# Mutating a minibinder against acireductone dioxygenase

Target, acireductone dioxygenase from Dikarya: MKAYYMDDDDKADYREDHDSGVSVSTDELNQLGVFYERMETMDEVDELAKKRHYKNRDEIVISPTSFGSPEALKAKLDAFFTTHIHEDEEIRYIKDGTGFFDVLNEKNGKWVRVRVEKNDLLIVPAGIYHRFTLDTSNYIKAVRLFQDEPKWTPLNFPVNDNTYRETYLKSIGVSQ

Starting design, a 78-residue minibinder: QSRSRRSSMEELFAKARAYIQQIDDREIRRIFERYLRRIRRAHRRGSASARWYLRQLIRQAKRVLREERREARRRRRQ

The two are predicted to dock like this:
Amino acid sequence: MKAYYMDDDDKADYREDHDSGVSVSTDELNQLGVFYERMETMDEVDELAKKRHYKNRDEIVISPTSFGSPEALKAKLDAFFTTHIHEDEEIRYIKDGTGFFDVLNEKNGKWVRVRVEKNDLLIVPAGIYHRFTLDTSNYIKAVRLFQDEPKWTPLNFPVNDNTYRETYLKSIGVSQ
Amino acid sequence: QSRSRRSSMEELFAKARAYIQQIDDREIRRIFERYLRRIRRAHRRGSASARWYLRQLIRQAKRVLREERREARRRRRQ
Repeated sequence: MKAYYMDDDDKADYREDHDSGVSVSTDELNQLGVFYERMETMDEVDELAKKRHYKNRDEIVISPTSFGSPEALKAKLDAFFTTHIHEDEEIRYIKDGTGFFDVLNEKNGKWVRVRVEKNDLLIVPAGIYHRFTLDTSNYIKAVRLFQDEPKWTPLNFPVNDNTYRETYLKSIGVSQ
Repeated sequence: QSRSRRSSMEELFAKARAYIQQIDDREIRRIFERYLRRIRRAHRRGSASARWYLRQLIRQAKRVLREERREARRRRRQ
């Protein structure tokens, strides 16, 4: 796992690294409510799932041939890269490939890009503005974990009057 | 010489208002207008993130307008 502030190059393909050269530590991620741990086995993931009350899981593969058609793939990729929140935490354990989770540091208004690879476990808190993209390898395989029923509908920016947003911002000391 | 100048916050607020006013859907337009007022308050308080929120709001307003134009074209083809 590698985390850094994104550069300002809006013209380059957003799947390129966009590494500004300013690193972000796991402690800095934790201050944003983002949890990271490397997990060597599914047993370790299962222990975390039990502790956090994750009851369900599935596996997702994203590649150039995923989702049955180019149109369906494009729709999924567009949805993933649209800035949004969830009303649950988002838990991803990477089985293979690589990808980018961008999370907003709302203390400074900058994107933090988290590059994930095999054995990375990332938890993105409810209420944080974030997005996902493949990198230029165009492939990732991940386990997704859920507490009860999958809450798959994202809430796209802008989000008004949302308890999860308000709770999140309070937890990191940011006023609305 | 090609030197990009960052838009001022007031230029960005004007741009956001202009795009939001073009949104036909009243419920969506009201959501964006409310959010724009929230950004204005954050900016007055010196929020370091106000610029990001404002640029993002402009992007989303443009996306809404593109979708409204697509829907209008579909209706005309029927």

The site on the target consisted mostly of loops. It included the nonpolar stretch F157, P158 and V159, the polar N160 and D161 after it, a segment from L104 to W111, and the acidic D8 and D10. The binder faced it with helices 2 and 3.

All structures and changes in binding described here were computed, not measured. Each round mutated the best design so far, called the template, and was compared with it.

## Round 1: R38K

Predicted affinity was retained after R38K. On binder helix 2, R38 had only grazed target V159, N160 and Q176, and the lysine rested against Q176. The swap kept the positive charge at a lightly engaged position, and it was not carried forward.

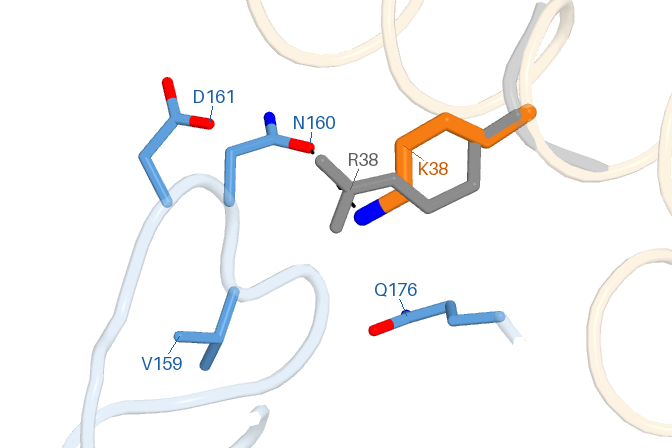
R38K near target V159, N160, D161 and Q176, with the old side chain gray, the new one orange and target residues blue. These views use one predicted model apiece and draw its polar contacts as dashes; a bond that most other predictions lack is treated as absent in the text.

## Round 2: R45K+R59K

Modelled binding after R45K+R59K was on par with that of the template, which stayed unchanged. Binder position 45, on helix 2, lost its hydrogen bond to the target Q176 backbone, while binder R38 gained one to Q176, perhaps compensating. On helix 3, position 59 gave up only a marginal contact with target D10.

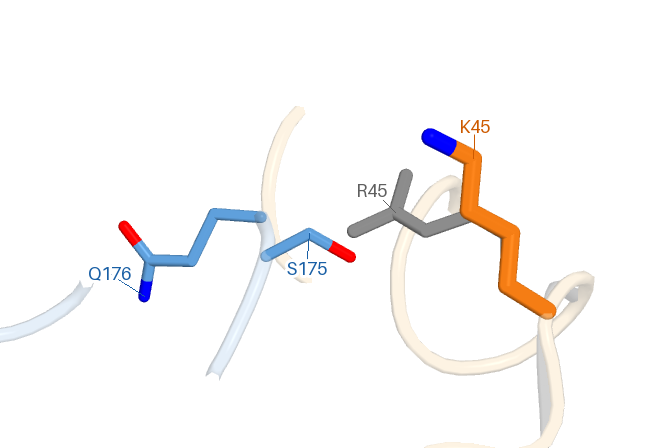
R45K beside target S175 and Q176.

## Round 3: A48E+S49N

With A48E+S49N, the binder was predicted to bind less tightly. Its loop residue A48 had leaned on target N108, whereas glutamate found no stable partner. N49, on helix 3, kept serine's hydrogen bonds to the target backbone at E106 and G109 and reached N108, but binder W52 lost contact with target T83 and F157. The larger side chains may have disturbed the seating of the helix.

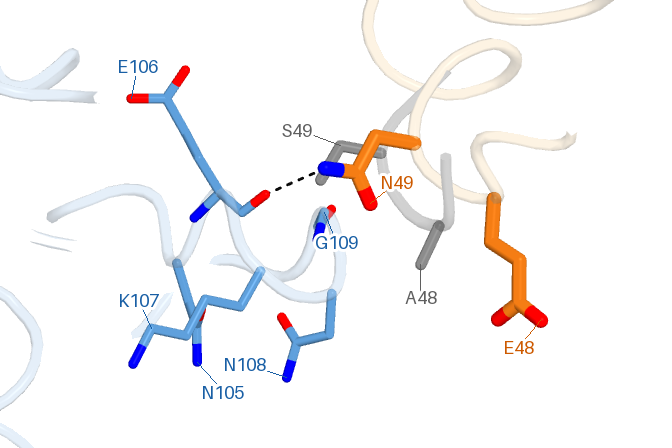
A48E+S49N along target residues N105 to G109.

## Round 4: Y53F

The binder with Y53F was expected to bind less avidly than the template. Removing the hydroxyl from this helix 3 residue removed its hydrogen bond to target E106. The phenyl ring lay against target L104, E106, Y129 and F157, but that packing apparently did not replace the polar link.

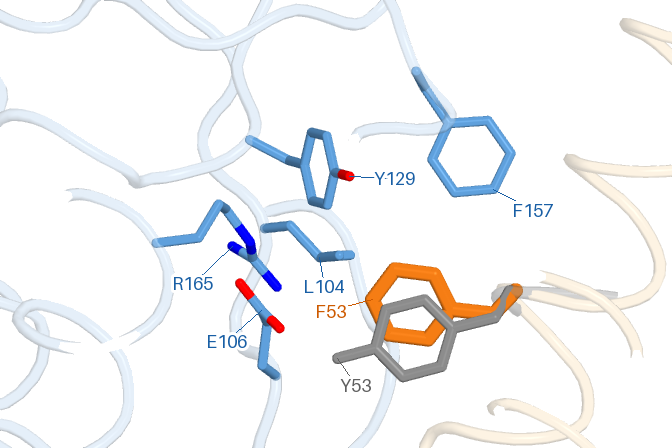
Y53F among target L104, E106, Y129 and F157.

## Round 5: Q56M+L57V

Computed affinity fell sharply with Q56M+L57V, both on helix 3. Methionine stayed against target T83 and F157 but could not reproduce glutamine's hydrogen bond to T83. The shorter valine kept target F157 and lost P158. Either loss could have mattered, as could valine's poorer fit to a helix.

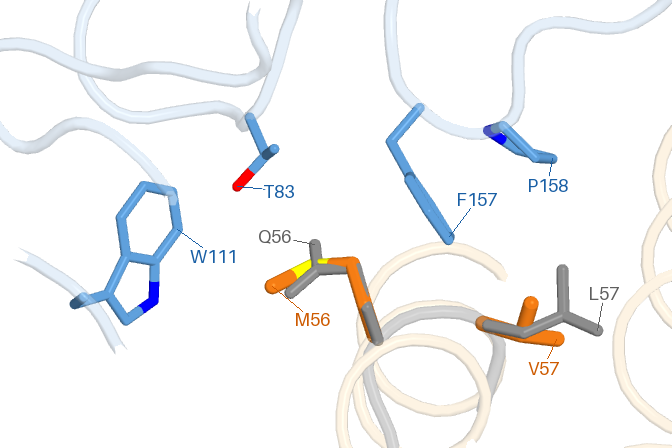
Q56M+L57V with target T83, W111, F157 and P158.

## Round 6: R34Y

Predicted binding after R34Y was far worse than that of the template. On helix 2, R34 had lain against target N160 and formed a salt bridge with D161. Tyrosine preserved only the packing. New contacts elsewhere did not rescue the design, suggesting that the charge pair was important.

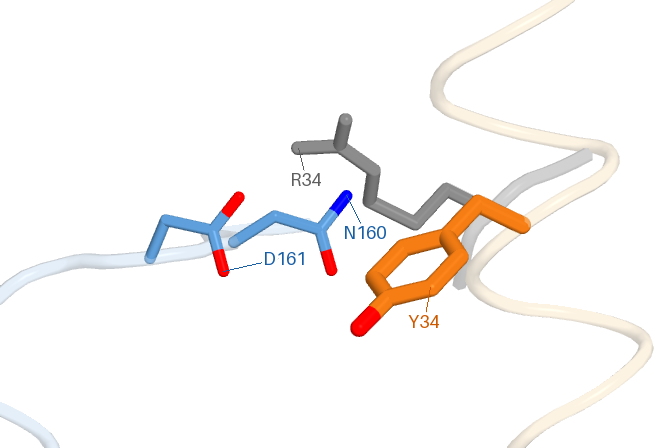
R34Y next to target N160 and D161.

## Round 7: S49N

With S49N alone, the modelled binder held the target much less tightly. Asparagine still bonded to the target backbone at E106 and G109. However, binder Y35 and R45 lost their hydrogen bonds to target Y129 and Q176, and binder A48 left target N108. The extra bulk seemed to be accommodated at the expense of other contacts.

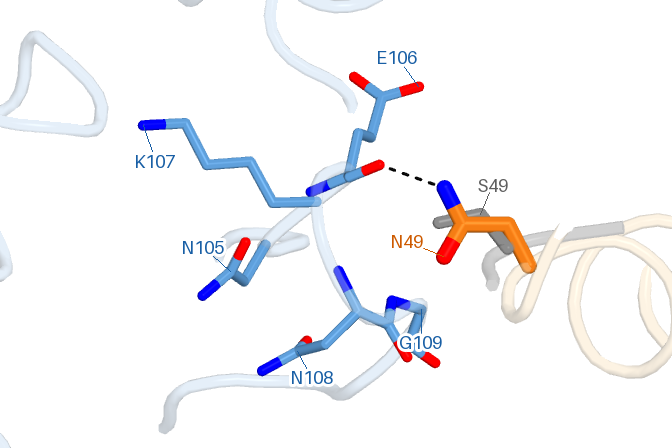
S49N beside target residues N105 to G109.

## Round 8: F32L

The F32L binder was predicted to bind far less avidly than the template. Leucine on helix 2 still met target P158, but the neighbours shifted: binder I31 and R34 lost contacts with target N160, while binder Y35 and R38 gained them. The aromatic ring, a common partner for proline, may have positioned the helix along this loop.

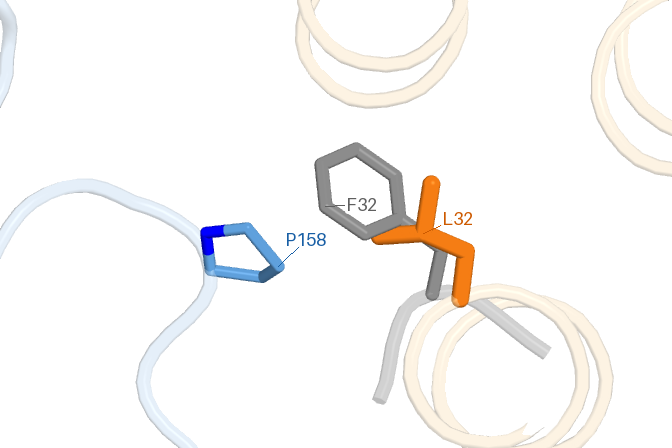
F32L at target P158.

## Round 9: L57Y+R59F

Expected affinity was greatly diminished by L57Y+R59F on helix 3. Tyrosine touched target F157 and P158 as leucine had, and F59 had no lasting partner. Binder F32 lost its contact with P158, so the larger residue at 57 may have crowded that spot, although neither mutation was tested alone.

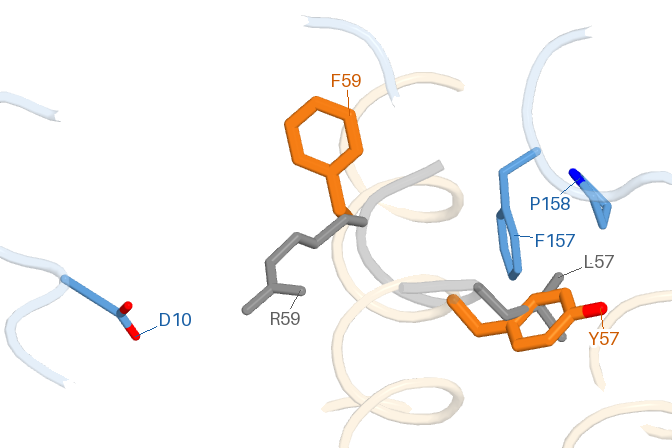
L57Y+R59F with target D10, F157 and P158.

## Round 10: W52Q

Computed binding after W52Q was better than that of the template. Tryptophan on helix 3 had spread over target T83, L104, G109, W111 and F157. Glutamine kept L104, G109 and W111 and added hydrogen bonds to W111 and the G109 backbone, while binder Y53 settled against target Y129 and F157. The amide probably satisfied polar groups that the indole had merely covered. This design became the template.

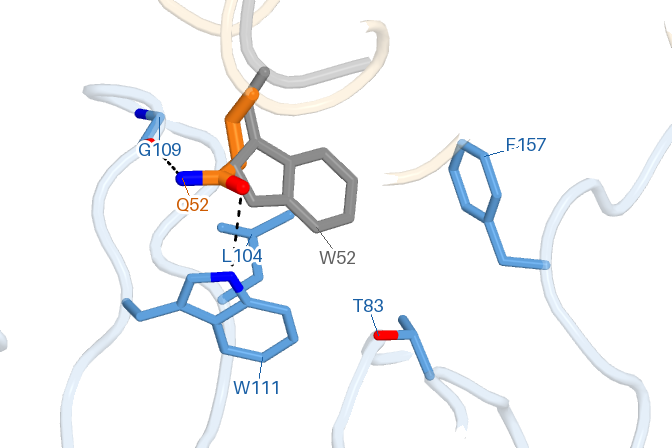
W52Q among target T83, L104, G109, W111 and F157.

## Round 11: A48G+S49T

With A48G+S49T, the binder was expected to bind less tightly than the new template. Glycine hardly reached target N108. Threonine touched target N108 and G109 but lacked serine's hydrogen bonds. A looser binder loop or the branched side chain could have been responsible.

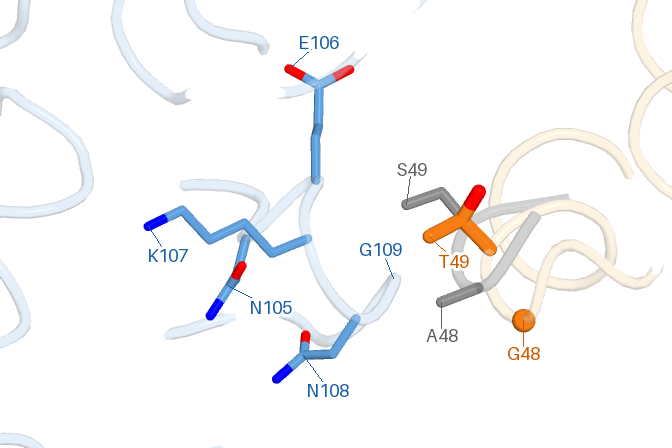
A48G+S49T along target residues N105 to G109.

## Round 12: Q60M

The binder with Q60M was computed to bind far less avidly than the template. Q60, on helix 3, had rested on target F157. The mutant could not be placed reliably on the target, so no contacts were available to explain the drop.

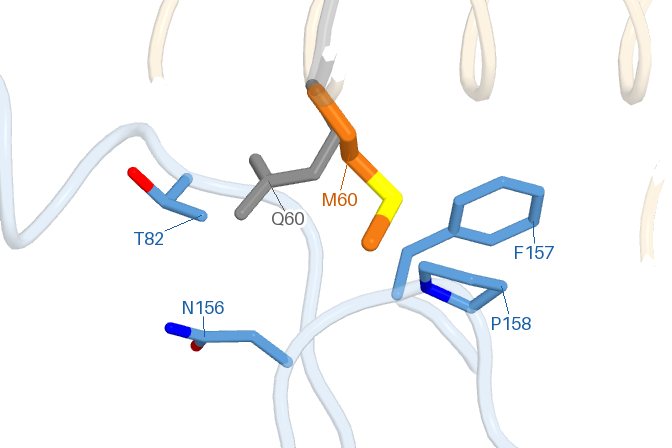
Q60M laid onto the template's pose, near target T82, N156, F157 and P158.

## Round 13: Q56F

Predicted affinity dropped steeply with Q56F. The ring touched target T83, W111 and F157 but could not hydrogen-bond to T83. The binder also shifted, and its R34 lost the salt bridge to target D161. Together with round 5, this suggested that position 56 needed a polar tip.

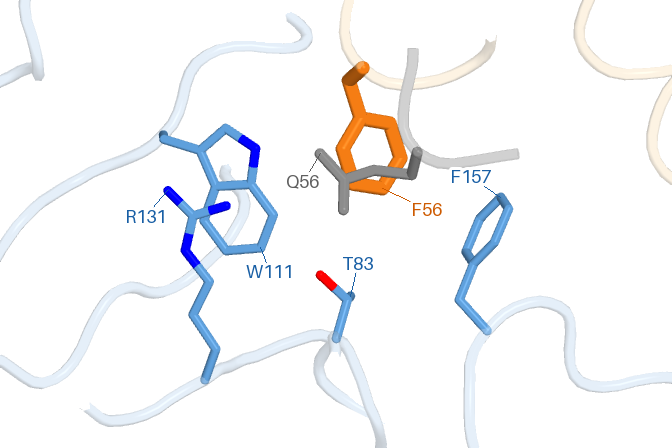
Q56F with target T83, W111, R131 and F157.

## Round 14: Q52Y+R55Y

Modelled binding after Q52Y+R55Y was much worse than that of the template. Y52 kept the hydrogen bond to target W111 but lost the one to the G109 backbone. A turn along helix 3, Y55 gave up arginine's salt bridges to target D8 and D10. Both losses were plausible causes, and this round did not separate them.

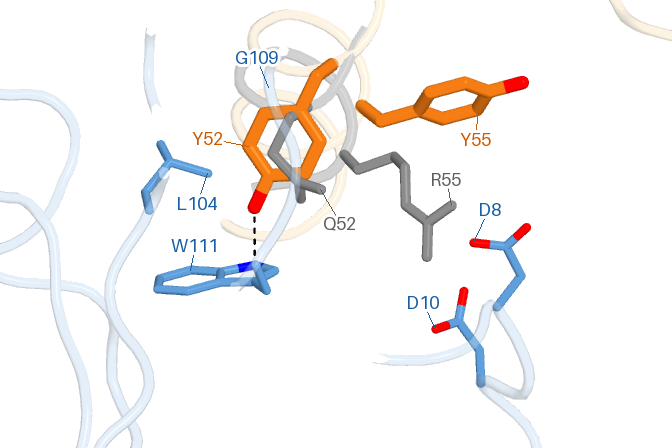
Q52Y+R55Y with target D8, D10, L104, G109 and W111.

## Round 15: R45G

With R45G, the binder was predicted to bind about as tightly as before, and the template was kept. Removing the side chain ended its hydrogen bond to the backbone of Q176, the last residue of the target chain. As in round 2, that bond seemed dispensable.

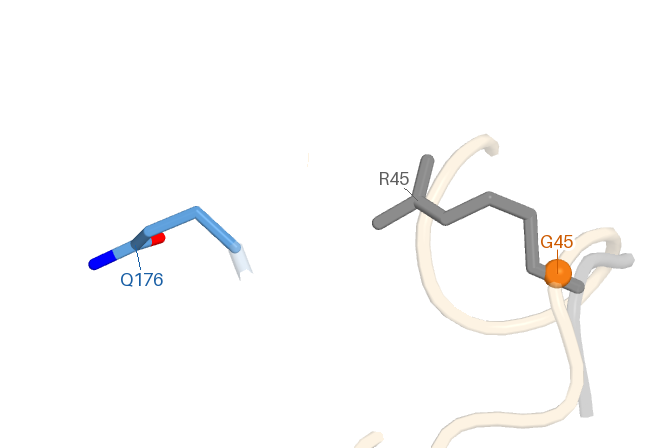
R45G near target Q176.

## Round 16: R63K

The R63K binder was expected to bind about as avidly as the template and did not replace it. Lysine on helix 3 kept the hydrogen bond to target T82 and lost the one to the D78 backbone, which apparently contributed little.

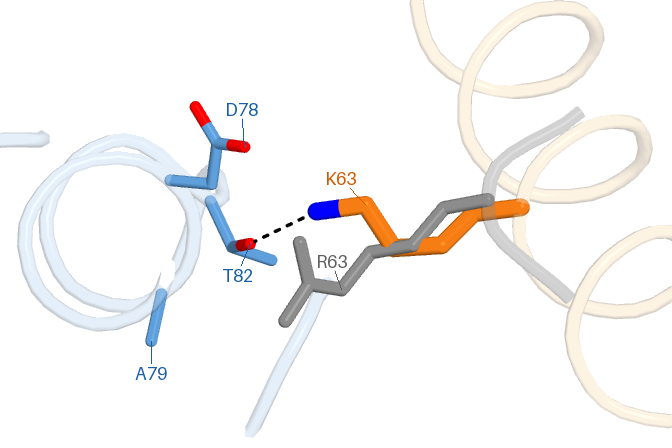
R63K beside target D78, A79 and T82.

## Round 17: F32E+R63K

Computed affinity was far lower with F32E+R63K, and no trustworthy bound arrangement emerged. R63K alone had been neutral, which pointed to F32E. A charged carboxylate was probably a poor substitute for the ring against nonpolar target P158, where even leucine had fallen short.

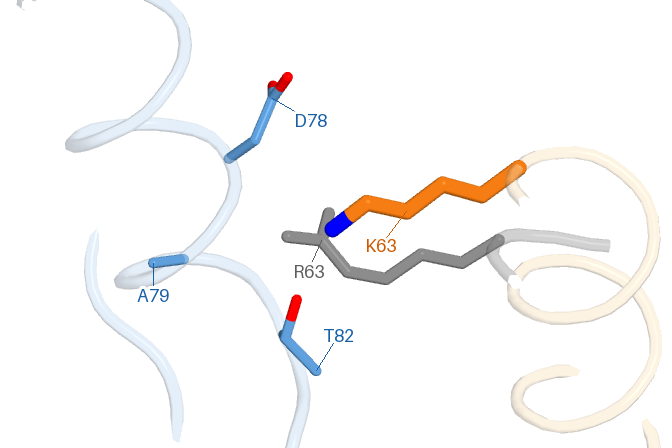
The R63K mutation of this pair, with target D78, A79 and T82.

## Round 18: I31N+S49A

Predicted binding after I31N+S49A was better than that of the template, and both mutations were kept. On helix 2, I31 had only brushed target P158 and N160. Asparagine hydrogen-bonded to the P158 backbone and engaged N160 through both its side chain and its own backbone. A49 traded serine's hydrogen bonds for packing against target E106. The new polar contacts offered a likely explanation, but neither mutation was tested alone.

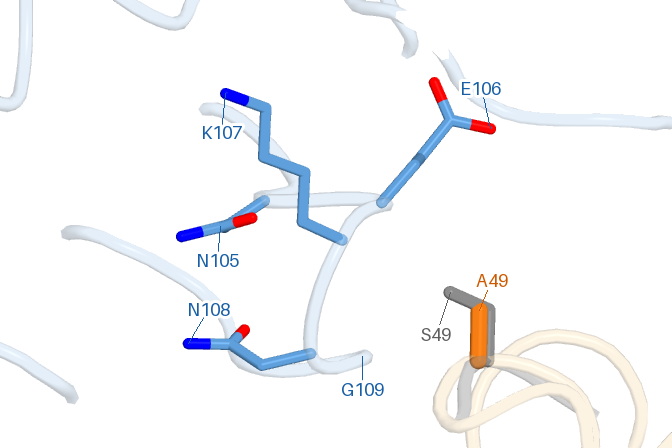
The S49A mutation of this pair, beside target residues N105 to G109.

## The final design

The best design overall carried I31N+S49A+W52Q: QSRSRRSSMEELFAKARAYIQQIDDREIRRNFERYLRRIRRAHRRGSAAARQYLRQLIRQAKRVLREERREARRRRRQ

It was predicted to bind better than the starting design, and its interface was modelled with confidence.

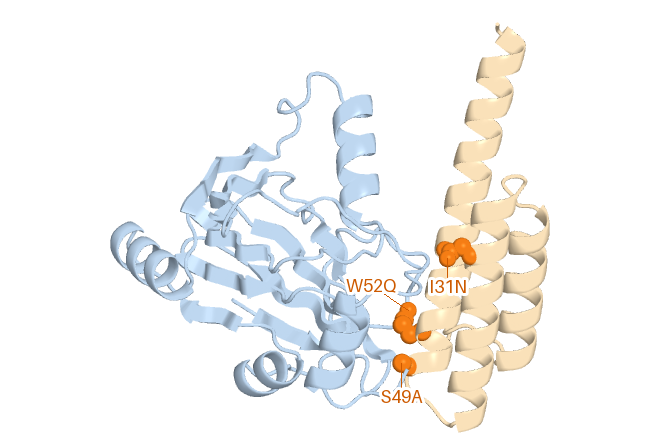
The final complex, with the target pale blue, the binder pale orange and side chains that differ from the start as orange spheres.

## What the target wanted from a binder

The predictions favored a close fit around target F157 and P158, supplied by binder F32, Y35, Y53, L57 and Q60. Phenylalanine at 32 and glutamine at 60 were strongly preferred to the alternatives tried. L57 was changed only in pairs, and Y35 was never varied.

Around that core, they favored hydrogen-bonding side chains on the binder: Q52 for target G109 and W111, Y53 for E106, Q56 for T83, and probably N31 for P158 and N160. Arginine suited binder position 34, opposite target D161, and probably 55, opposite D8 and D10. The better designs had a small residue, serine or alanine, at 49, while 38, 45, 59 and 63 tolerated lysine.

The predictions argued against extra bulk at binder position 49, a negative charge at 32, and replacing the polar groups at 34, 53, 56 or 60 with more hydrophobic side chains.